# Mutations in a minibinder designed against Cas2

The target was the CRISPR-associated endoribonuclease Cas2 from Thermoplasmatales.

Target sequence: MWIVLTYDINEKRVNSIRKICALYLIRVQNSVFLGEIGWANLRILRDKLKDKIIESEDSIQFFILRDEKLVRRIKLGVSYEFSNII

Starting binder: MILEEKVKKILEEMLKELEKLEKEVKKAKDNPKELKKILEAPEGKGDYEIEPIAAKKKSTLKFIKIVKEIVKELLKQ

Modelled complex:
Amino acid sequence: MWIVLTYDINEKRVNSIRKICALYLIRVQNSVFLGEIGWANLRILRDKLKDKIIESEDSIQFFILRDEKLVRRIKLGVSYEFSNII
Amino acid sequence: MILEEKVKKILEEMLKELEKLEKEVKKAKDNPKELKKILEAPEGKGDYEIEPIAAKKKSTLKFIKIVKEIVKELLKQ
């Protein structure tokens, strides 16, 4: 699968969230990670993030792309173009 | 690189759905249940899904904007 993760986390916890995300994904902006991930690792990532956030203060969303043709195309050509997203 | 017509059509439909979601979130109250319901409502396509762990209105709108920009960049290929 290919995913985009965005977050808005209280500054007290944001460094912990970044470290967790960096185990699985690539940071492309201050609050944006993306990359390819398998089902097992996505479950682990989701559970680790749930353990760290406070729902009343924090926000995390996943955009999950499972279409094989689209994921394959992203893998082959997309890293340079995402660097332009601000 | 030139996108295949099939991939381009998927991306165009995805962009339209994201624009619809953005409008729905703008109308919604800043309520986690309402926002999650809106984000999780699209079930039929299977091309993508959105999973909110925690949802706030401002960050959800930023999320949709970022994803829209990514889809637009893919369409330029």

Every structure and binding outcome below was computed, and none was measured.

## Y48E

With Y48E, the binder was predicted to grip the target far worse. Binder Tyr48, in a loop, had rested against target Phe63, whereas the variant could not be placed reliably. A carboxylate was probably a poor substitute for a ring at this nonpolar contact. The starting design remained the current lead.

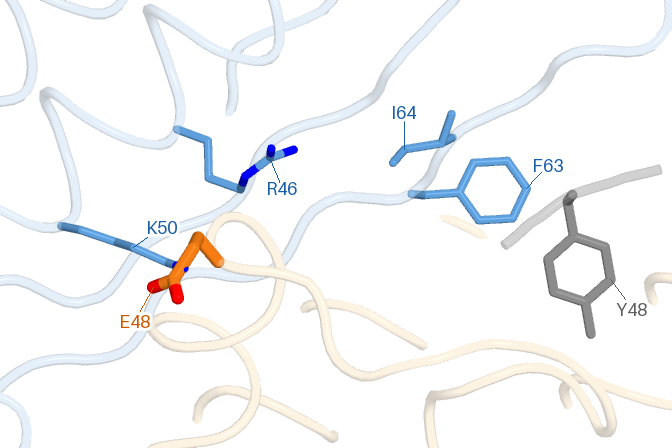
Y48E laid onto the earlier pose near target Arg46, Lys50, Phe63 and Ile64, with the old side chain gray, the new one orange and target residues blue. Dashes in these pictures mark polar contacts in a single prediction; only those that persist from model to model count as bonds in the text.

## K6E, E51I and A54G

Introduced together, K6E, E51I and A54G boosted predicted binding, and all were carried forward. Glu6, in the binder's first helix, gained a salt bridge to target Lys69. On the binder's strand, Ile51 traded a salt bridge with target Arg46 for packing against Arg46, Phe62 and Ile64, while loop residue Gly54 made only light contact. Better nonpolar coverage may have helped, although no mutation was isolated.

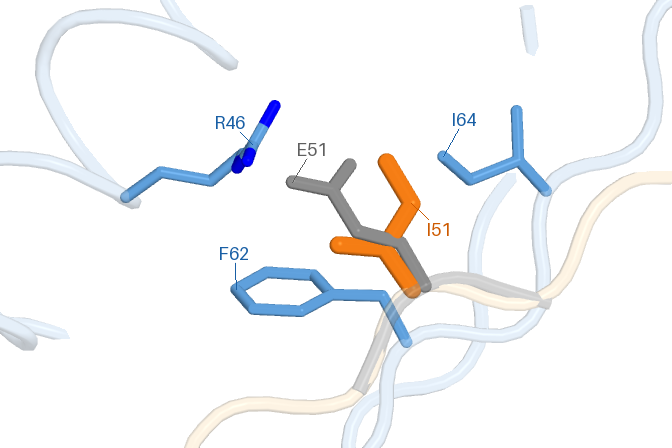
E51I with target Arg46, Phe62 and Ile64.

## E49L, F63I and L74I

The E49L, F63I and L74I variant had lower predicted affinity than the current lead and was dropped. Binder Leu49 kept its backbone hydrogen bond to target Ile64 but lost the salt bridge to Arg66. In the third helix, binder Ile63 no longer reached target Phe62 and Phe63, while position 74 kept its contact. Either loss could have contributed.

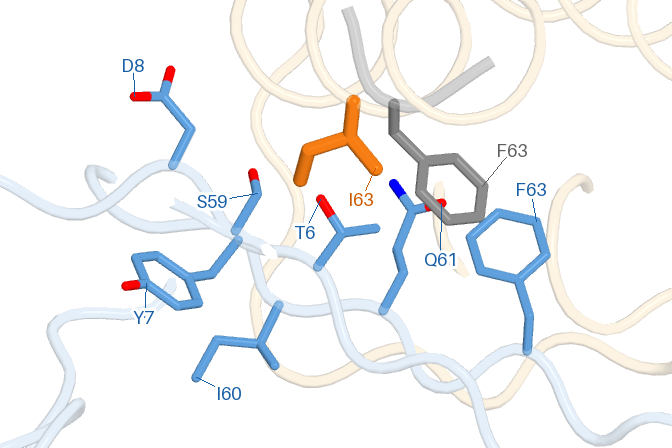
F63I with target Thr6, Tyr7, Asp8, Ser59, Ile60, Gln61 and Phe63.

## L39H, E49R and I53F

For L39H, E49R and I53F, predicted binding deteriorated sharply, and the variant was discarded. Binder Arg49 replaced the salt bridge to target Arg66 with a potentially repulsive charge. Binder Phe53 still lay against target Ile53 and Phe62, and His39, like the leucine before it, only grazed target Gln61. The charge reversal was a plausible but unisolated cause.

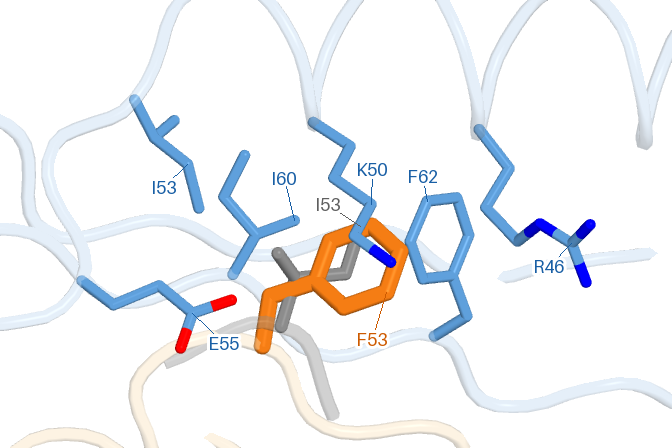
I53F with target Arg46, Lys50, Ile53, Glu55, Ile60 and Phe62.

## I2L, I50L and I53E

With I2L, I50L and I53E, the modelled grip weakened, so the current lead stood. Binder Leu2 made no lasting contact, and Leu50 met target Phe63. Binder Glu53 formed salt bridges to target Arg46 and Lys50 but lost contact with target Ile53. The ion pairs may not have repaid the cost of placing a charge beside target Ile60 and Phe62.

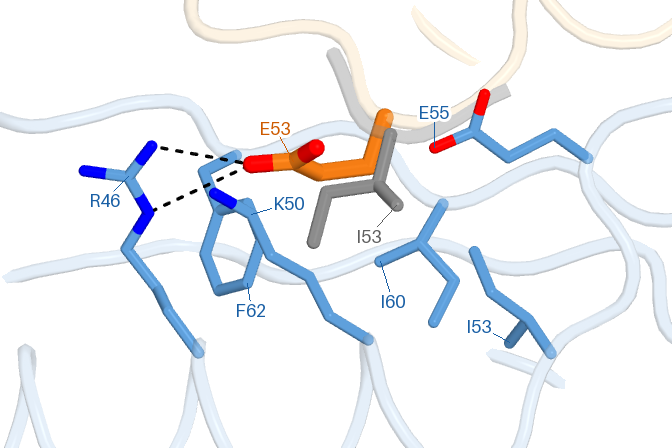
I53E with target Arg46, Lys50, Ile53, Glu55, Ile60 and Phe62.

## K36P, D47L and E49V

Swapped into the current lead, K36P, D47L and E49V impaired predicted binding and were rejected. Binder Leu47 removed a like-charge pairing with target Asp67 and added backbone hydrogen bonds. However, Pro36 and Val49 gave up salt bridges to target Glu55 and Arg66, respectively. Those losses, or proline's disturbance of the binder's second helix, may have outweighed the gains.

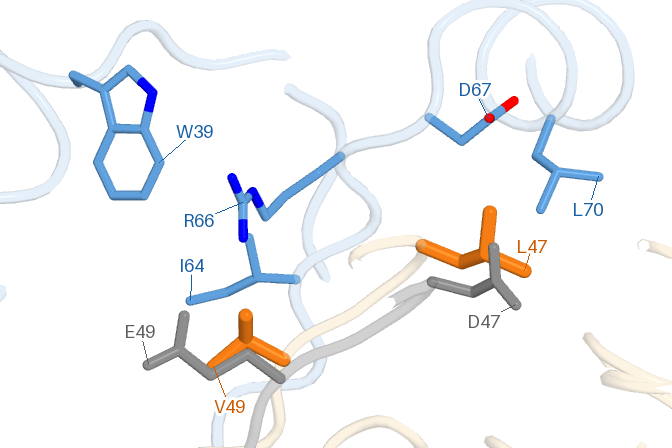
D47L and E49V with target Trp39, Ile64, Arg66, Asp67 and Leu70.

## E6K, E24K and E40S

The E6K, E24K and E40S variant had predicted affinity similar to that of the current lead and was not adopted. Binder Lys6 turned the salt bridge with target Lys69 into a like-charge pairing, while positions 24 and 40 had no persistent contacts. That bridge therefore seemed to contribute little.

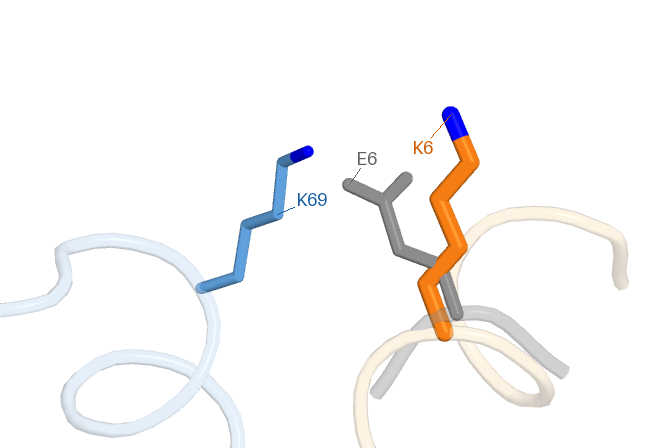
E6K with target Lys69.

## I53F

For I53F alone, predicted binding held steady, and isoleucine was retained. The binder's new ring contacted target Arg46, Ile53, Ile60 and Phe62, and the backbone bond to Ile60 survived. This site apparently accepted a larger hydrophobe, pointing to L39H, E49R or the combination as the source of the earlier loss.

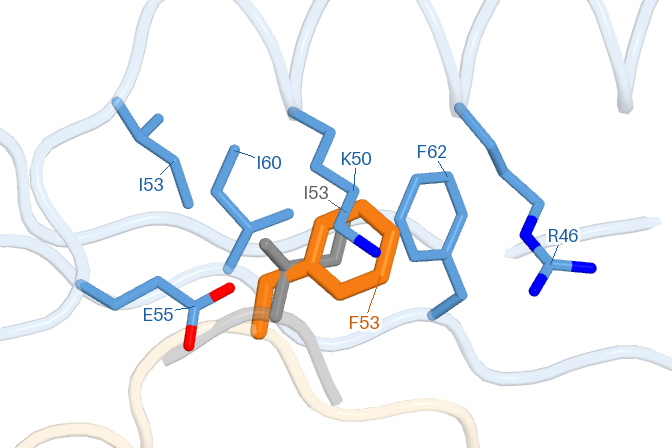
I53F with target Arg46, Lys50, Ile53, Glu55, Ile60 and Phe62.

## E43I, G46V and I53K

With E43I, G46V and I53K, the binder was expected to hold the target far less well, and the variant was dropped. The pose shifted: binder Lys53 lost all stable contact, Val46 met target Phe63, and Ile43 remained unengaged. Lysine may have been ill suited to a nonpolar site bordered by target Arg46 and Lys50, though replacing the flexible loop glycine could also have mattered.

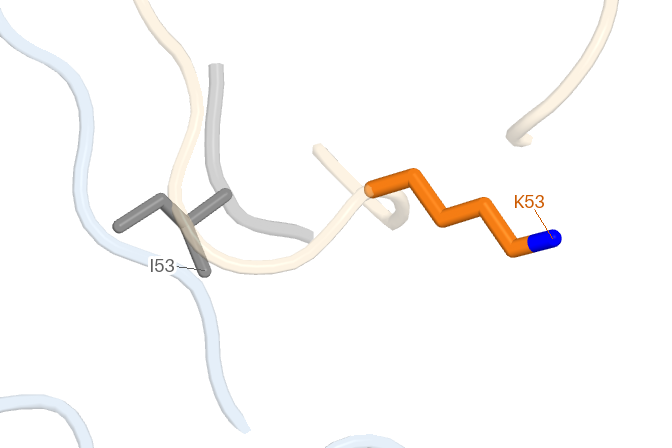
I53K, with the old binder laid onto the new pose and no target residue close enough to draw.

## D47I, I51S and I53E

Placed in the current lead, D47I, I51S and I53E greatly impaired predicted binding and were rejected. The binder shifted, bringing Ile47 to target Gln61 and both Ser51 and Glu53 to target Glu55. The strand's original backbone bonds disappeared, suggesting that its two isoleucines had helped hold it in register.

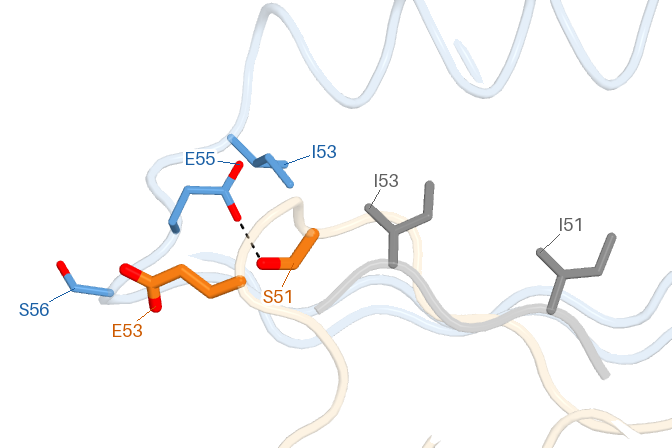
I53E and I51S near target Ile53, Glu55 and Ser56, with the old binder laid onto the new pose.

## I10E, G46S and A55P

The I10E, G46S and A55P variant had higher predicted affinity and became the current lead. Binder Glu10 exchanged packing against target Leu70 for a like-charge approach to Asp67, Ser46 made no steady contact, and Pro55 only brushed the target. These contacts did not explain the gain. Proline may have stiffened its loop, and nearby binder Lys56 and Thr60 gained hydrogen bonds to target Ser56 and Gln61, respectively.

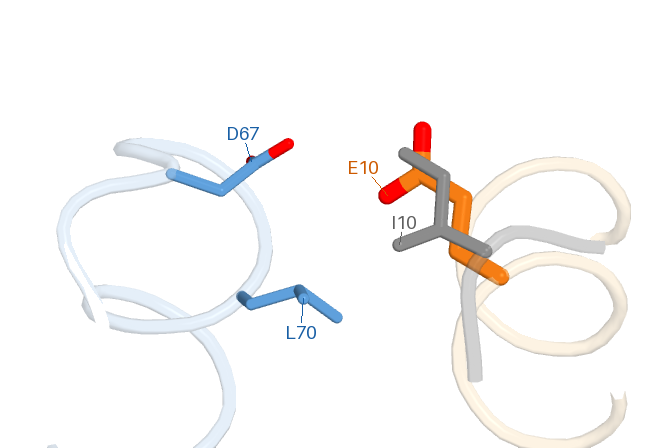
I10E with target Asp67 and Leu70.

## G54F, F63L and V67Y

For G54F, F63L and V67Y, computed binding fell steeply, and none was kept. Binder Phe54 added packing at target residues 53 to 55, and Tyr67 hydrogen-bonded to the backbone of target Val4 and Phe63. Binder Leu63, like isoleucine earlier, lost target Phe62 and Phe63. Lost aromatic packing, or crowding by the two new rings, may have been responsible.

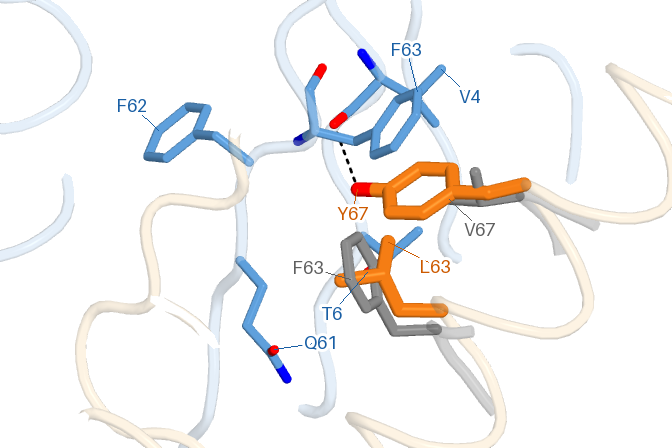
F63L and V67Y with target Val4, Thr6, Gln61, Phe62 and Phe63.

## K36P, E49P and I53P

With K36P, E49P and I53P, the predicted grip was far weaker, no dependable pose emerged, and the variant was discarded. Binder Glu49 and Ile53 had formed backbone bonds to target Ile64 and Ile60. Proline lacks an amide hydrogen and probably disrupted this pairing, while Pro36 may have distorted its helix.

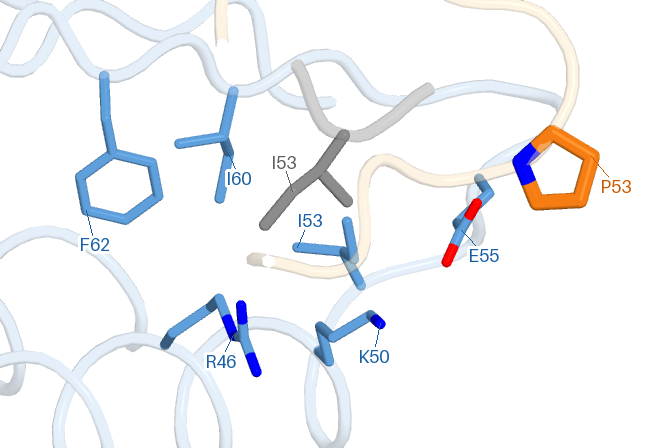
I53P laid onto the earlier pose near target Arg46, Lys50, Ile53, Glu55, Ile60 and Phe62.

## E4L, L39M and I70V

Added to the current lead, E4L, L39M and I70V left predicted binding essentially unaltered and were not kept. Binder Leu4 had no regular partner, and Met39 remained marginal to target Gln61. Binder Val70 contacted target Trp2 and Phe82 instead of Val4, apparently exchanging one nonpolar contact for comparable ones.

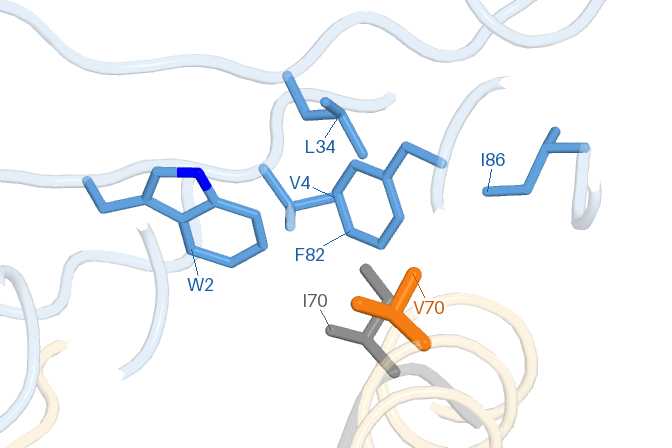
I70V with target Trp2, Val4, Leu34, Phe82 and Ile86.

## L74F

The L74F variant roughly matched the current lead in predicted affinity, and leucine stayed. Binder Phe74, late in the third helix, kept contact with target Ile74 and reached Trp2, but the backbone hydrogen bond to target Arg73 was lost. Extra bulk seemed tolerated without benefit.

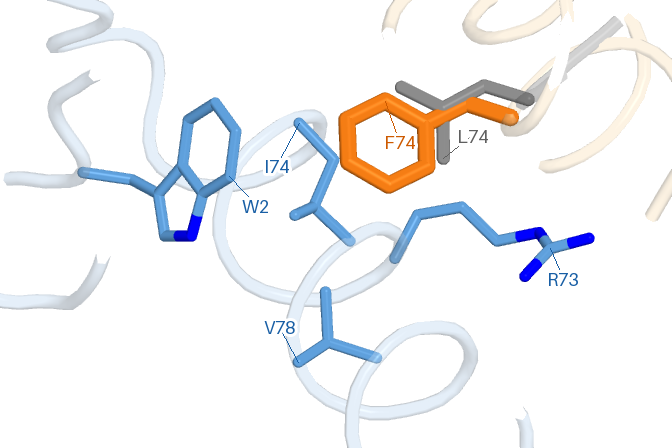
L74F with target Trp2, Arg73, Ile74 and Val78.

## I2S

For I2S, predicted binding improved, and the mutation was carried forward. Neither residue at this position near the binder's N-terminus contacted the target consistently, so the effect appeared indirect. Serine can cap a helix and may have settled the first one, where binder Glu10 gained a salt bridge to target Lys69.

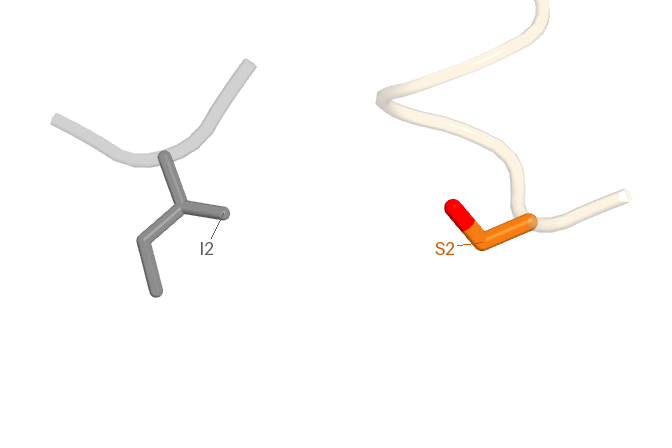
I2S, with the old binder laid onto the new pose and no target residue close enough to draw.

## L3E, N31D and I53F

With L3E, N31D and I53F, the modelled grip was about the same, so the current lead was retained. Binder Glu3 kept leucine's contact with target Lys69 and added a salt bridge to Arg72, while Asp31 had no steady partner. Binder Phe53 again occupied the nonpolar site, consistent with its earlier neutrality.

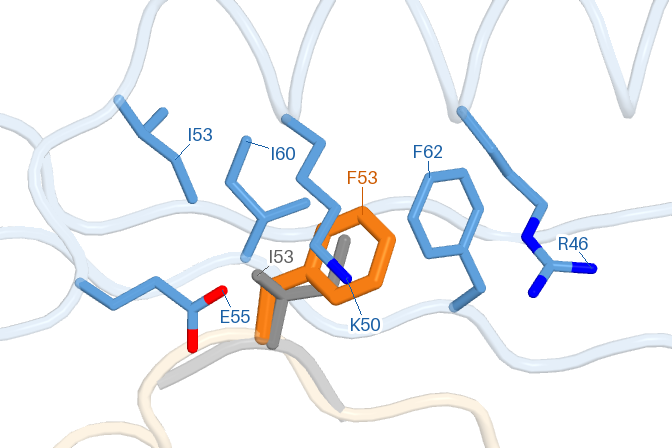
I53F with target Arg46, Lys50, Ile53, Glu55, Ile60 and Phe62.

## E10Q, D47Y and I70N

Substituted into the current lead, E10Q, D47Y and I70N made little difference to predicted binding and were not adopted. Binder Gln10 and Tyr47 removed two like-charge pairings with target Asp67, but Gln10 also lost the bridge to target Lys69. Binder Asn70 kept contact with target Trp2 and lost Val4. Gains and losses may have cancelled.

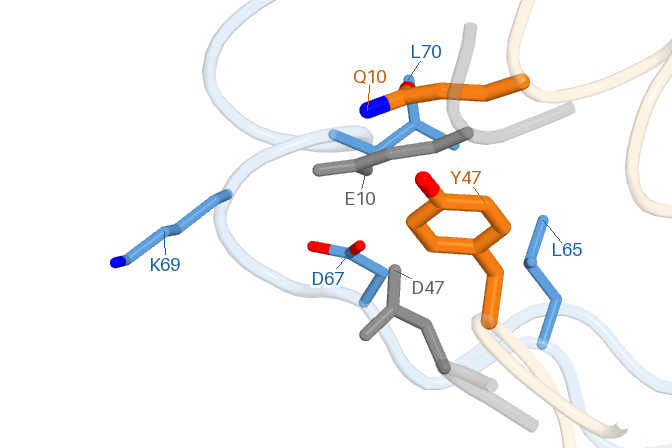
D47Y and E10Q with target Leu65, Asp67, Lys69 and Leu70.

## Final design and target preferences

The best design carried I2S, K6E, I10E, G46S, E51I, A54G and A55P. It was predicted to bind far better than the starting design, with a confidently modelled interface.

Final binder: MSLEEEVKKELEEMLKELEKLEKEVKKAKDNPKELKKILEAPEGKSDYEIIPIGPKKKSTLKFIKIVKEIVKELLKQ

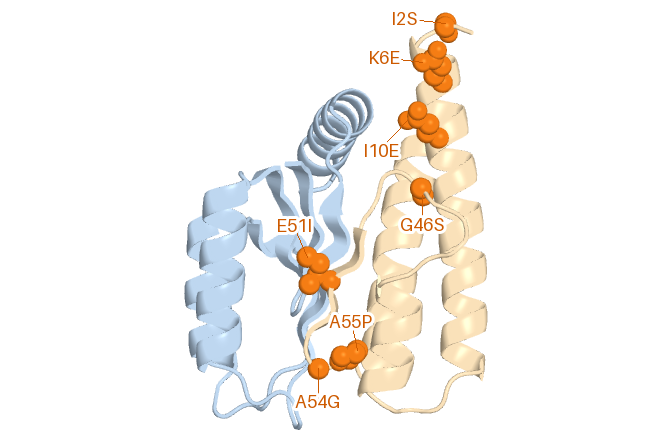
The final complex, with the target pale blue, the binder pale orange and side chains that differ from the start as orange spheres.

The predictions favored a binder strand whose positions 49, 51 and 53 formed backbone bonds with target Ile64, Phe62 and Ile60. The preferred side chains were glutamate at 49, facing target Arg66, isoleucine at 51, and isoleucine or phenylalanine at 53. Around target Phe63, they favored aromatic residues at binder positions 48 and 63, supported by nonpolar Met14 and Val67. Binder Val7 and Leu11 covered target Leu70, while positions 70 and 74 tolerated some variation.

The predictions disfavored glutamate at binder position 48, proline in the strand, charge at 53, loss of Glu49 and aliphatic replacements for binder Phe63, although only Y48E was tested alone. Extra salt bridges did not reliably improve predicted binding, whereas serine at position 2 did so without a direct contact.